# A helical minibinder against a lactoylglutathione lyase family enzyme

The most distinctive residue of this site is a phenylalanine in one of the target's loops, which more of the starting binder's side chains touched than any other target residue. The target is a bacterial catechol 2,3-dioxygenase-like lactoylglutathione lyase family enzyme, and the binder is a small protein built of helices.

Target sequence: MDWKLEVLVIPVSDVDRAKEFYAGKLGFSLDTDFAPNEHFRVVQVTPPGSACSIVFGKGLPTGSQMKGCQFVVADIAAAADQLTGAGIEHSGMVHFADGAQTPGRDPQDADYGTFVFFDDPDGNTWSVQQGKR

Starting binder sequence: GKSLYEILEEDGDKFTDEEQLELLIRLLRQNGGNVIVLFMVFAGGKISPNAMIALSKHFAKKYEEDGDYDKAKYYELLAQAWEEYRDEERKANQ

Predicted complex (target, then binder):
């Protein structure tokens, strides 16, 4: 039986700022932005090429800051450039040598060997991993 | 067969407010009380604010009777949010 991760719910303190980050700066598809009043709001965005959505808002049941979630991209140098062009602080490309985070692309340029880390404005953390080209 | 979510999202406006209420209670229970599903299905545009008000009041009363006053208050605030939405929608419709 297939298991599909469909929705990630993340906590944010400022919904407009988060919406600008994910839909504006990152260019994720804005699927829903609804507020019945000033105390409740739901925003849903979807990364390009993903079936999984990210949901945030106000007055919603949410957990702690999200840590350890990962995107996979076909071209991590282009993804790093996109983050830089959008004004998003990030680690730059890094790889792991003997378990230590090391600046730069994987020396063998292996699939899944190069990463970029960045945070959203609320401290939710993302990694981006170079997938297959 | 359509799921309960799909029935409400696609065909919700074919039901009376009372019928929508019954389906929304079932949907919320099916989702373990996670209210995010209610906002999502309402965004599809076919659910009455009256059904959302009734749903929220139903659960506010339930949690008050259960002694869960934090959840009761949450649903009271949610009922008020849907009432404000309905009132603003009525003003906007000429």
């Amino acid at each position: 039986m297939d298991w599909k991760l469909e929705v990630l719910v993340i906590p944010v303190s400022d919904v407009d700022r988060a919406k600008e980050f994910y839909a504006g700066k990152l260019g994720f598809s804005l699927d829903t932005d609804f507020a019945p009043n000033e105390h409740f709001r739901v925003v849903q965005v979807t990364p390009p090429g993903s079936a999984c959505s990210i949901v945030f808002g106000k007055g919603l049941p949410t957990g702690s800051q999200m840590k350890g979630c990962q995107f996979v991209v076909a071209d991590i140098a282009a993804a790093a450039d996109q983050l830089t062009g959008a004004g998003i602080e990030h680690s730059g490309m890094v790889h792991f040598a003997d378990g230590a985070q090391t600046p730069g692309r994987d020396p063998q340029d292996a699939d899944y060997g190069t990463f970029v880390f960045f945070d959203d404005p609320d401290g939710n953390t993302w990694s981006v991993q170079q997938g297959k080209r | 067969g359509k799921s309960l979510y799909e029935i409400l999202e696609e065909d919700g406006d074919k039901f009376t407010d009372e019928e929508q209420l019954e389906l929304l209670i079932r949907l919320l229970r099916q989702n373990g009380g996670n209210v995010i599903v209610l906002f999502m299905v309402f965004a599809g545009g076919k659910i009455s604010p009256n059904a959302m008000i009734a749903l929220s009041k139903h659960f506010a009363k339930k949690y008050e009777e259960d002694g869960d006053y934090d959840k009761a208050k949450y649903y009271e605030l949610l009922a008020q949010a849907w009432e404000e939405y309905r009132d603003e929608e009525r003003k906007a419709n000429q």

That phenylalanine is the target's F40. Around it lie the target's F34, P36 and N37, then a second loop with G59, L60 and P61, and strand residues V9, T32, V42, Q44 and V55. The surface is largely greasy, with few polar features. The binder met it with two helices: helix 3 (V35, I36, F39, M40, F42) covered the strands and L60, while helix 5 (Y74, L77, L78, A81, W82, E84, Y85) covered F40, F34, P36 and N37.

Every structure and outcome here was computed by a prediction model; none has been tested in the laboratory. Each variant carried two replacements and was compared with the current lead, the best design so far, which at first was the starting binder. A variant took over as lead only if it was predicted to bind better.

1. The L78I + A81E variant was predicted to bind the target far worse than the current lead, so the starting binder stayed in place. Both positions are on the binder's helix 5. L78 had packed on the target's F40, and A81 had sat against P36, N37 and F40. The model settled on no dependable placement for the variant, so its new contacts cannot be read. A likely reason is that A81E put a larger, charged side chain where a small one had fitted.

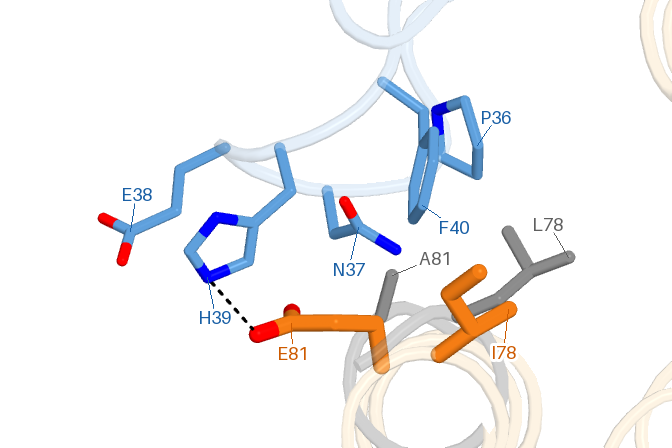
Close-up of L78I and A81E near the target's P36, N37 and F40, with the old side chains gray, the new ones orange and the target's residues blue. These views use one predicted model apiece and draw its polar contacts as dashes; the text counts only contacts that most of the models share.

2. Following E6Q + E88R, binding to the target was predicted to be enhanced, and this variant became the current lead. Binder residue 6, on helix 1, had no steady contact with the target before or after. Residue 88, on helix 5, had none as glutamate, but as arginine its side chain hydrogen-bonded to the backbone of the target's P36. That new bond probably helped, though the pair was not tested apart.

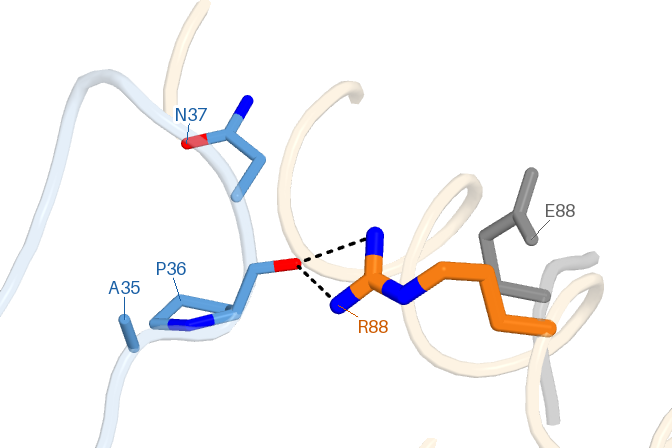
Close-up of E88R beside the target's A35, P36 and N37.

3. The predicted effect of Y74T + E84Q on binding, judged against the current lead, was a reduction, and the lead was kept. On helix 5, Y74 had packed on the target's F40 and hydrogen-bonded to the backbone of G59; T74 made no steady contact. Q84 still touched the target's N37 and gained a hydrogen bond to it. The binder's M40 also lost its contact with Q44. The loss of the large aromatic Y74 probably outweighed the gain at 84.

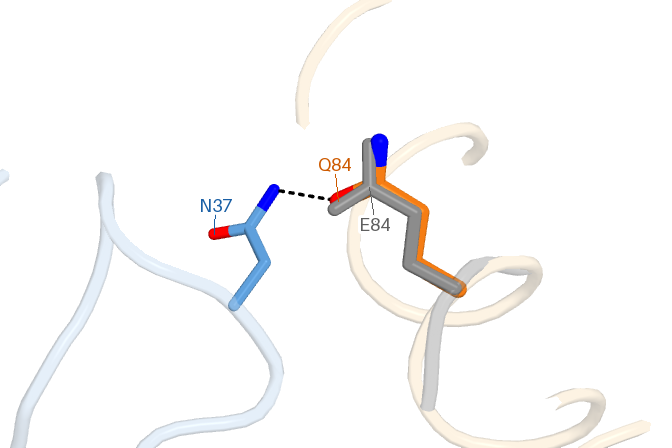
Close-up of E84Q beside the target's N37.

4. L78S + Y85L against the current lead, on predicted binding: advantage to the lead, which stayed. On helix 5, S78 only grazed the target's F40, where L78 had packed firmly. L85 still reached F34 and P36, as Y85 had. The clearer loss was therefore at 78, where serine is probably too small and polar to cover a phenylalanine, although the cost of Y85L cannot be ruled out.

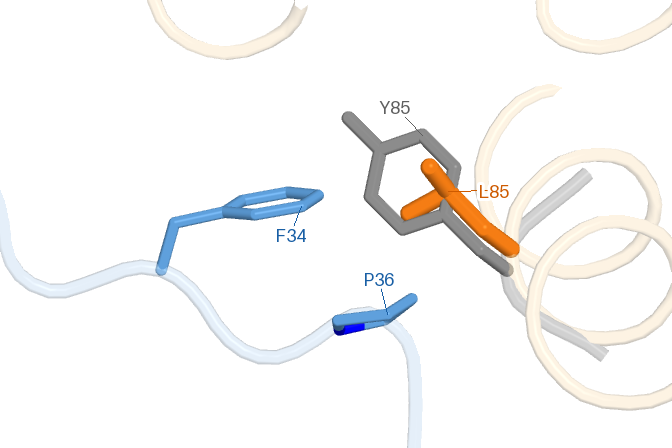
Close-up of Y85L beside the target's F34 and P36.

5. Per the model, F39L + W82F probably enhanced recognition of the target, and the variant became the current lead. On helix 3, F39 had packed on the target's P36, F40, V42 and L60, whereas L39 kept only V42. On helix 5, F82 held the same two residues as W82, F34 and P36. Elsewhere, the binder's M40 gained T32 and A43 gained F34. Perhaps the smaller side chains let their neighbors settle closer, but which replacement mattered is unknown.

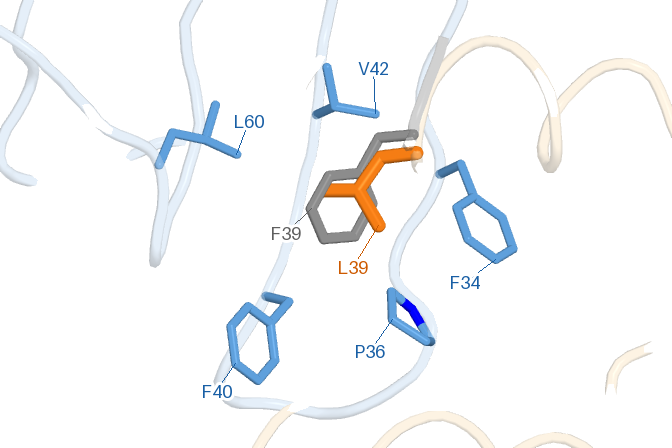
Close-up of F39L near the target's F34, P36, F40, V42 and L60.

6. The I36V + F82W variant was predicted to bind the target worse than the current lead, which was retained. I36, on helix 3, had packed on the target's V9, L60 and P61; the shorter V36 kept only L60. W82, a return to the starting residue on helix 5, touched F34 and P36 just as F82 had. The visible loss lay at 36, and a shorter side chain would explain it, but F82W may have contributed.

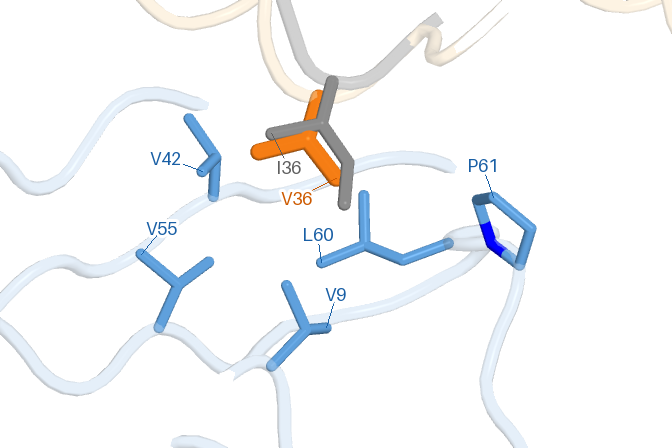
Close-up of I36V near the target's V9, V42, V55, L60 and P61.

7. Following L39R + R88Y, binding to the target was predicted to be greatly reduced, and the lead did not change. L39 had packed on the target's V42, and the side chain of R88 had hydrogen-bonded to the backbone of P36. No trustworthy pose emerged for the variant, so the fate of these contacts is unclear. Charge at 39, among mostly greasy neighbors, is a plausible cause.

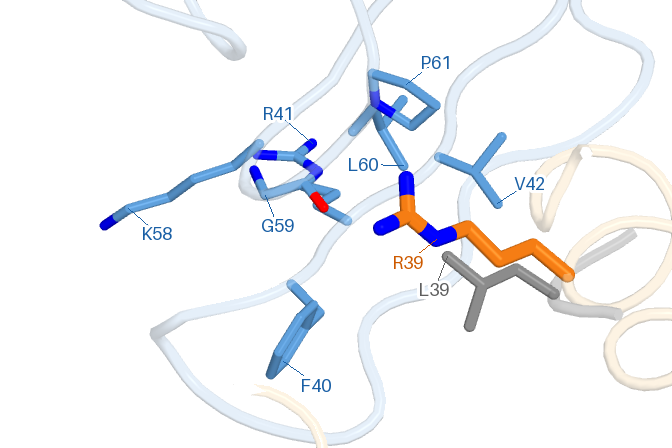
Close-up of L39R, laid onto the earlier design's pose, near the target's V42, G59, L60 and P61.

8. The predicted effect of L39I + R88Y on binding, judged against the current lead, was a reduction, and the lead stayed. On helix 3, I39 kept the target's V42 and added F34. On helix 5, Y88 made no steady contact, so the hydrogen bond to the backbone of P36 was gone. That loss is the likelier cause, since the contacts at 39 had, if anything, grown.

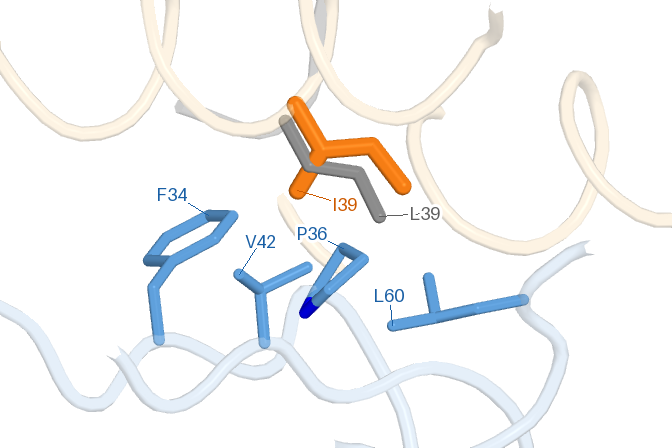
Close-up of L39I near the target's F34, P36, V42 and L60.

9. M40Q + L77V against the current lead, on predicted binding: a large advantage to the lead, which was kept. M40, on helix 3, had packed on the target's T32, V42 and Q44. Q40 hydrogen-bonded to Q44 but lost the packing. On helix 5, V77 still covered F40, as L77 had. One polar bond probably did not repay the lost greasy contact, though L77V may have added to the cost.

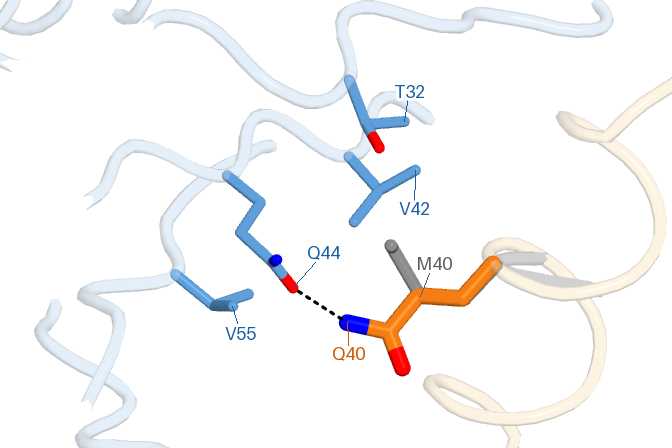
Close-up of M40Q near the target's T32, V42, Q44 and V55.

10. Per the model, V35K + L39I probably impaired recognition of the target severely, so the lead stood. Both positions are on helix 3. Residue 35 had no steady target contact in the current lead, and K35 made none either. I39 held V42, as L39 had. The one recorded loss was the binder's M40 leaving T32. These contacts do not account for so large a drop.

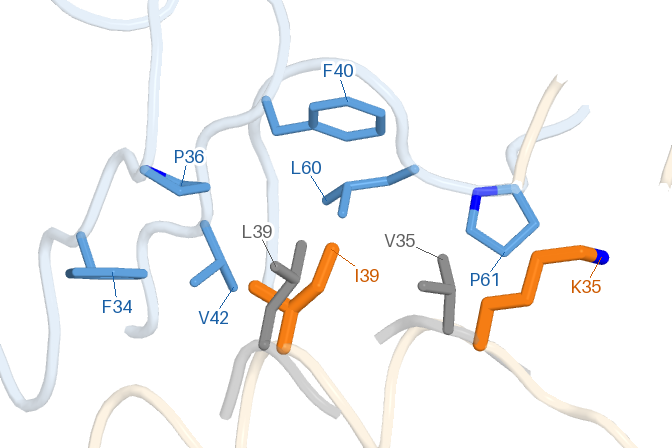
Close-up of V35K and L39I near the target's F34, V42, L60 and P61.

11. The N34W + A81F variant was predicted to bind the target far worse than the current lead, which remained. N34, in a binder loop, had only brushed the target's P61, while A81 on helix 5 had packed on P36, N37 and F40. The variant's position could not be predicted with confidence. Both replacements added a bulky aromatic group, and crowding at 81 is a reasonable suspicion.

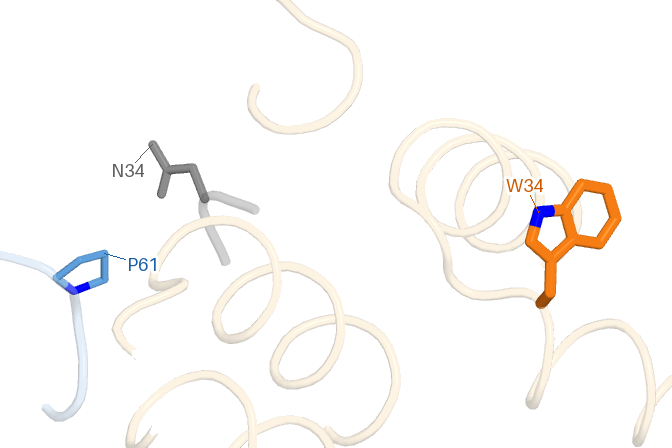
Close-up of N34W, laid onto the earlier design's pose, beside the target's P61.

12. Following L39R + Y74I, binding to the target was predicted to be greatly reduced, and the lead was unchanged. L39 had packed on the target's V42; Y74 had packed on F40 and hydrogen-bonded to the backbone of G59. The model again gave no reliable arrangement. Isoleucine cannot make a side-chain hydrogen bond, and arginine brings charge to a greasy spot, so either replacement could have done harm.

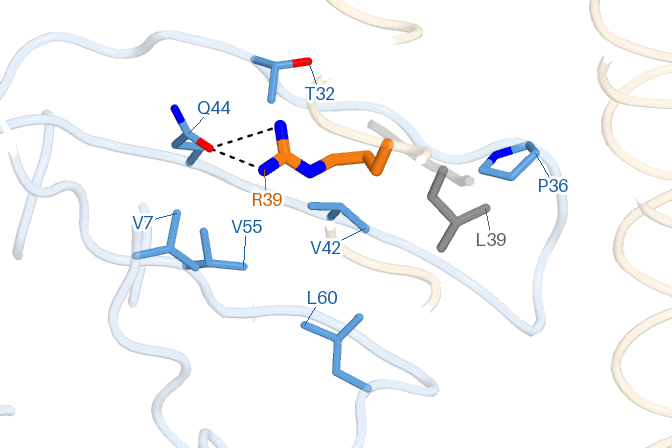
Close-up of L39R near the target's P36, V42, V55 and L60.

13. The predicted effect of F82I + E84K on binding, judged against the current lead, was a large reduction, and the lead was kept. On helix 5, F82 had packed on the target's F34 and P36. E84 had hydrogen-bonded to N37, although it lay near the target's E38, which has the same charge. K84 would remove that clash of charges, yet the variant had no dependable pose. Losing the aromatic ring at 82 may be to blame, but the contacts cannot show it.

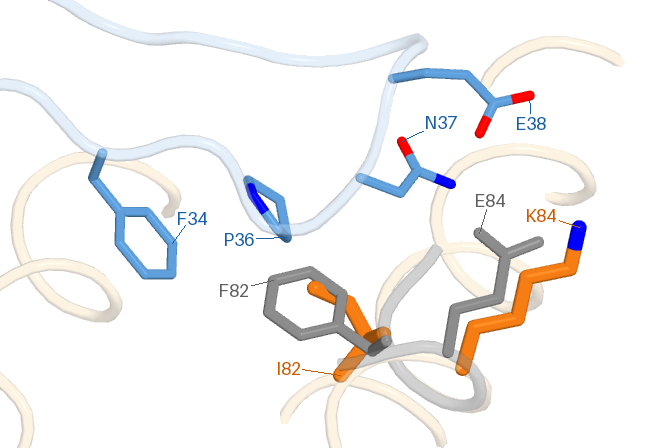
Close-up of F82I and E84K near the target's F34, P36, N37 and E38.

14. L39E + R88L against the current lead, on predicted binding: a large advantage to the lead, which stayed. E39 only skimmed the target's F34, F40, V42 and L60, where L39 had packed firmly on V42. L88 made no steady contact, so the hydrogen bond to the backbone of P36 disappeared. A charged side chain suits such greasy neighbors poorly, and both losses probably counted.

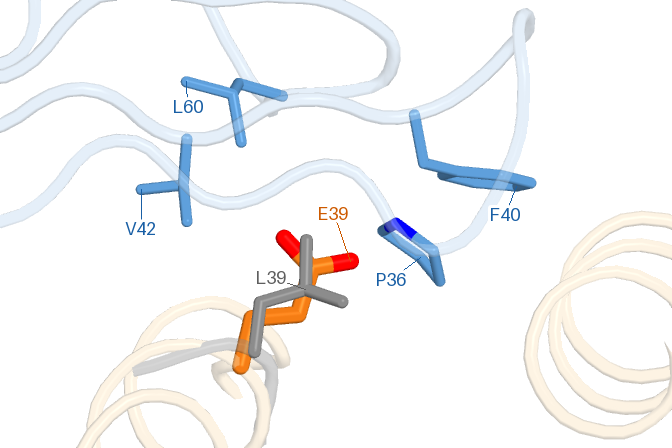
Close-up of L39E near the target's P36, F40, V42 and L60.

15. Per the model, V37K + L78F probably enhanced recognition of the target, and this variant became the current lead. Residue 37, on helix 3, had no steady target contact before or after. On helix 5, F78 packed on the target's F40, as L78 had, and the binder's L39 gained F34. An aromatic ring against F40 is a likely benefit, but V37K was not tested alone.

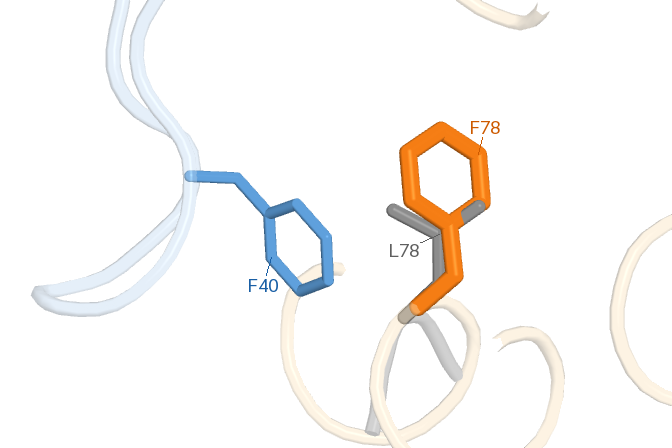
Close-up of L78F beside the target's F40.

16. The I36Y + F78Q variant was predicted to bind the target far worse than the current lead, which was retained. I36 had packed on the target's V9, V55, L60 and P61; Y36 held V7, V9 and V55 but lost the loop residues L60 and P61. Q78 still touched F40, while the binder's L39 lost F34. Tyrosine's bulk at 36 and glutamine's polarity at 78 are both plausible causes.

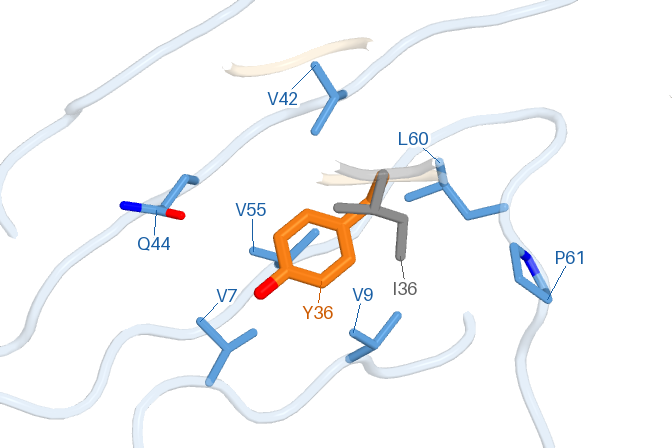
Close-up of I36Y near the target's V7, V9, V55, L60 and P61.

17. Following I36T + F59M, binding to the target was predicted to be reduced, and the lead was not replaced. T36 lost the target's V9 and made only weak contact with V42, V55, L60 and P61. Residue 59, on helix 4, had no steady target contact in either form. Threonine, smaller and more polar than isoleucine, probably covered the greasy patch less well.

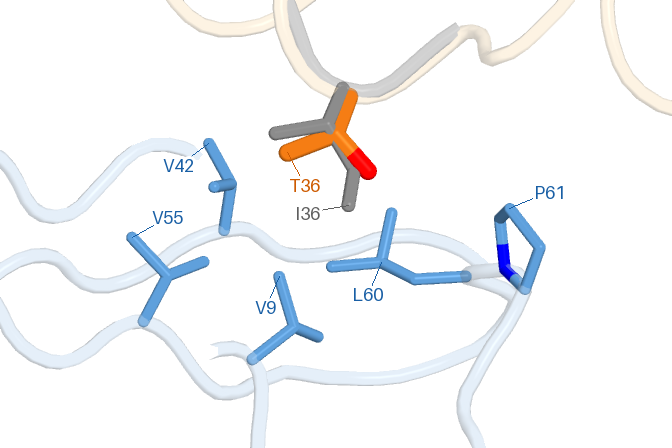
Close-up of I36T near the target's V9, V42, V55, L60 and P61.

The overall best design was therefore the V37K + L78F variant, which also carried E6Q, E88R, F39L and W82F. It was predicted to bind far better than the starting binder.

Final binder sequence: GKSLYQILEEDGDKFTDEEQLELLIRLLRQNGGNVIKLLMVFAGGKISPNAMIALSKHFAKKYEEDGDYDKAKYYELFAQAFEEYRDRERKANQ

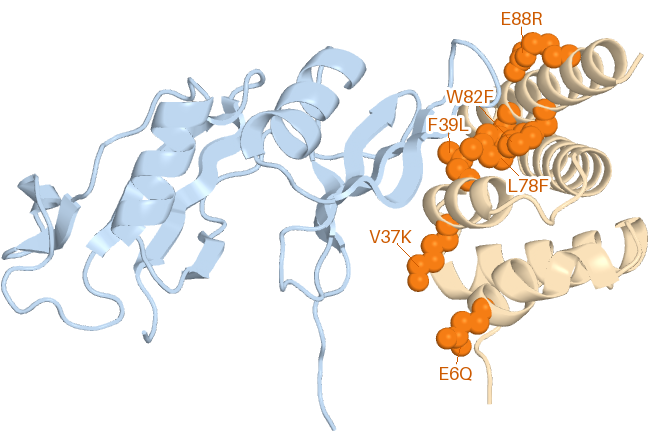
The whole final complex, with the target pale blue, the binder pale orange, and the side chains that differ from the start shown as orange spheres.

What does this target want from a binder? The predictions favor two helices offering mostly greasy side chains. On helix 3, position 36 favored isoleucine: valine, tyrosine and threonine all came in losing variants. Position 39 favored leucine; isoleucine never appeared in a winner, and variants with arginine or glutamate there fell far behind. Position 40 favored methionine over glutamine, on the evidence of one paired variant.

On helix 5, the target's F40 favored a large greasy partner at 78, with phenylalanine in the best design and serine or glutamine in losing ones. Y74 appears worth keeping for its ring and its hydrogen bond to the backbone of G59. Position 81 favored small alanine, since variants with glutamate or phenylalanine there lost their reliable pose. Position 82 favored an aromatic residue, probably phenylalanine. E84 is best left alone, and R88 favored a side chain able to hydrogen-bond to the backbone of P36, which tyrosine and leucine did not do.

The main things to avoid are charge at 39, bulk at 81, and trading broad greasy contact for a single polar bond. Because replacements always came in pairs, these lessons are leanings rather than proofs. The parts played by E6Q and V37K, which touched nothing steadily on the target, remain open.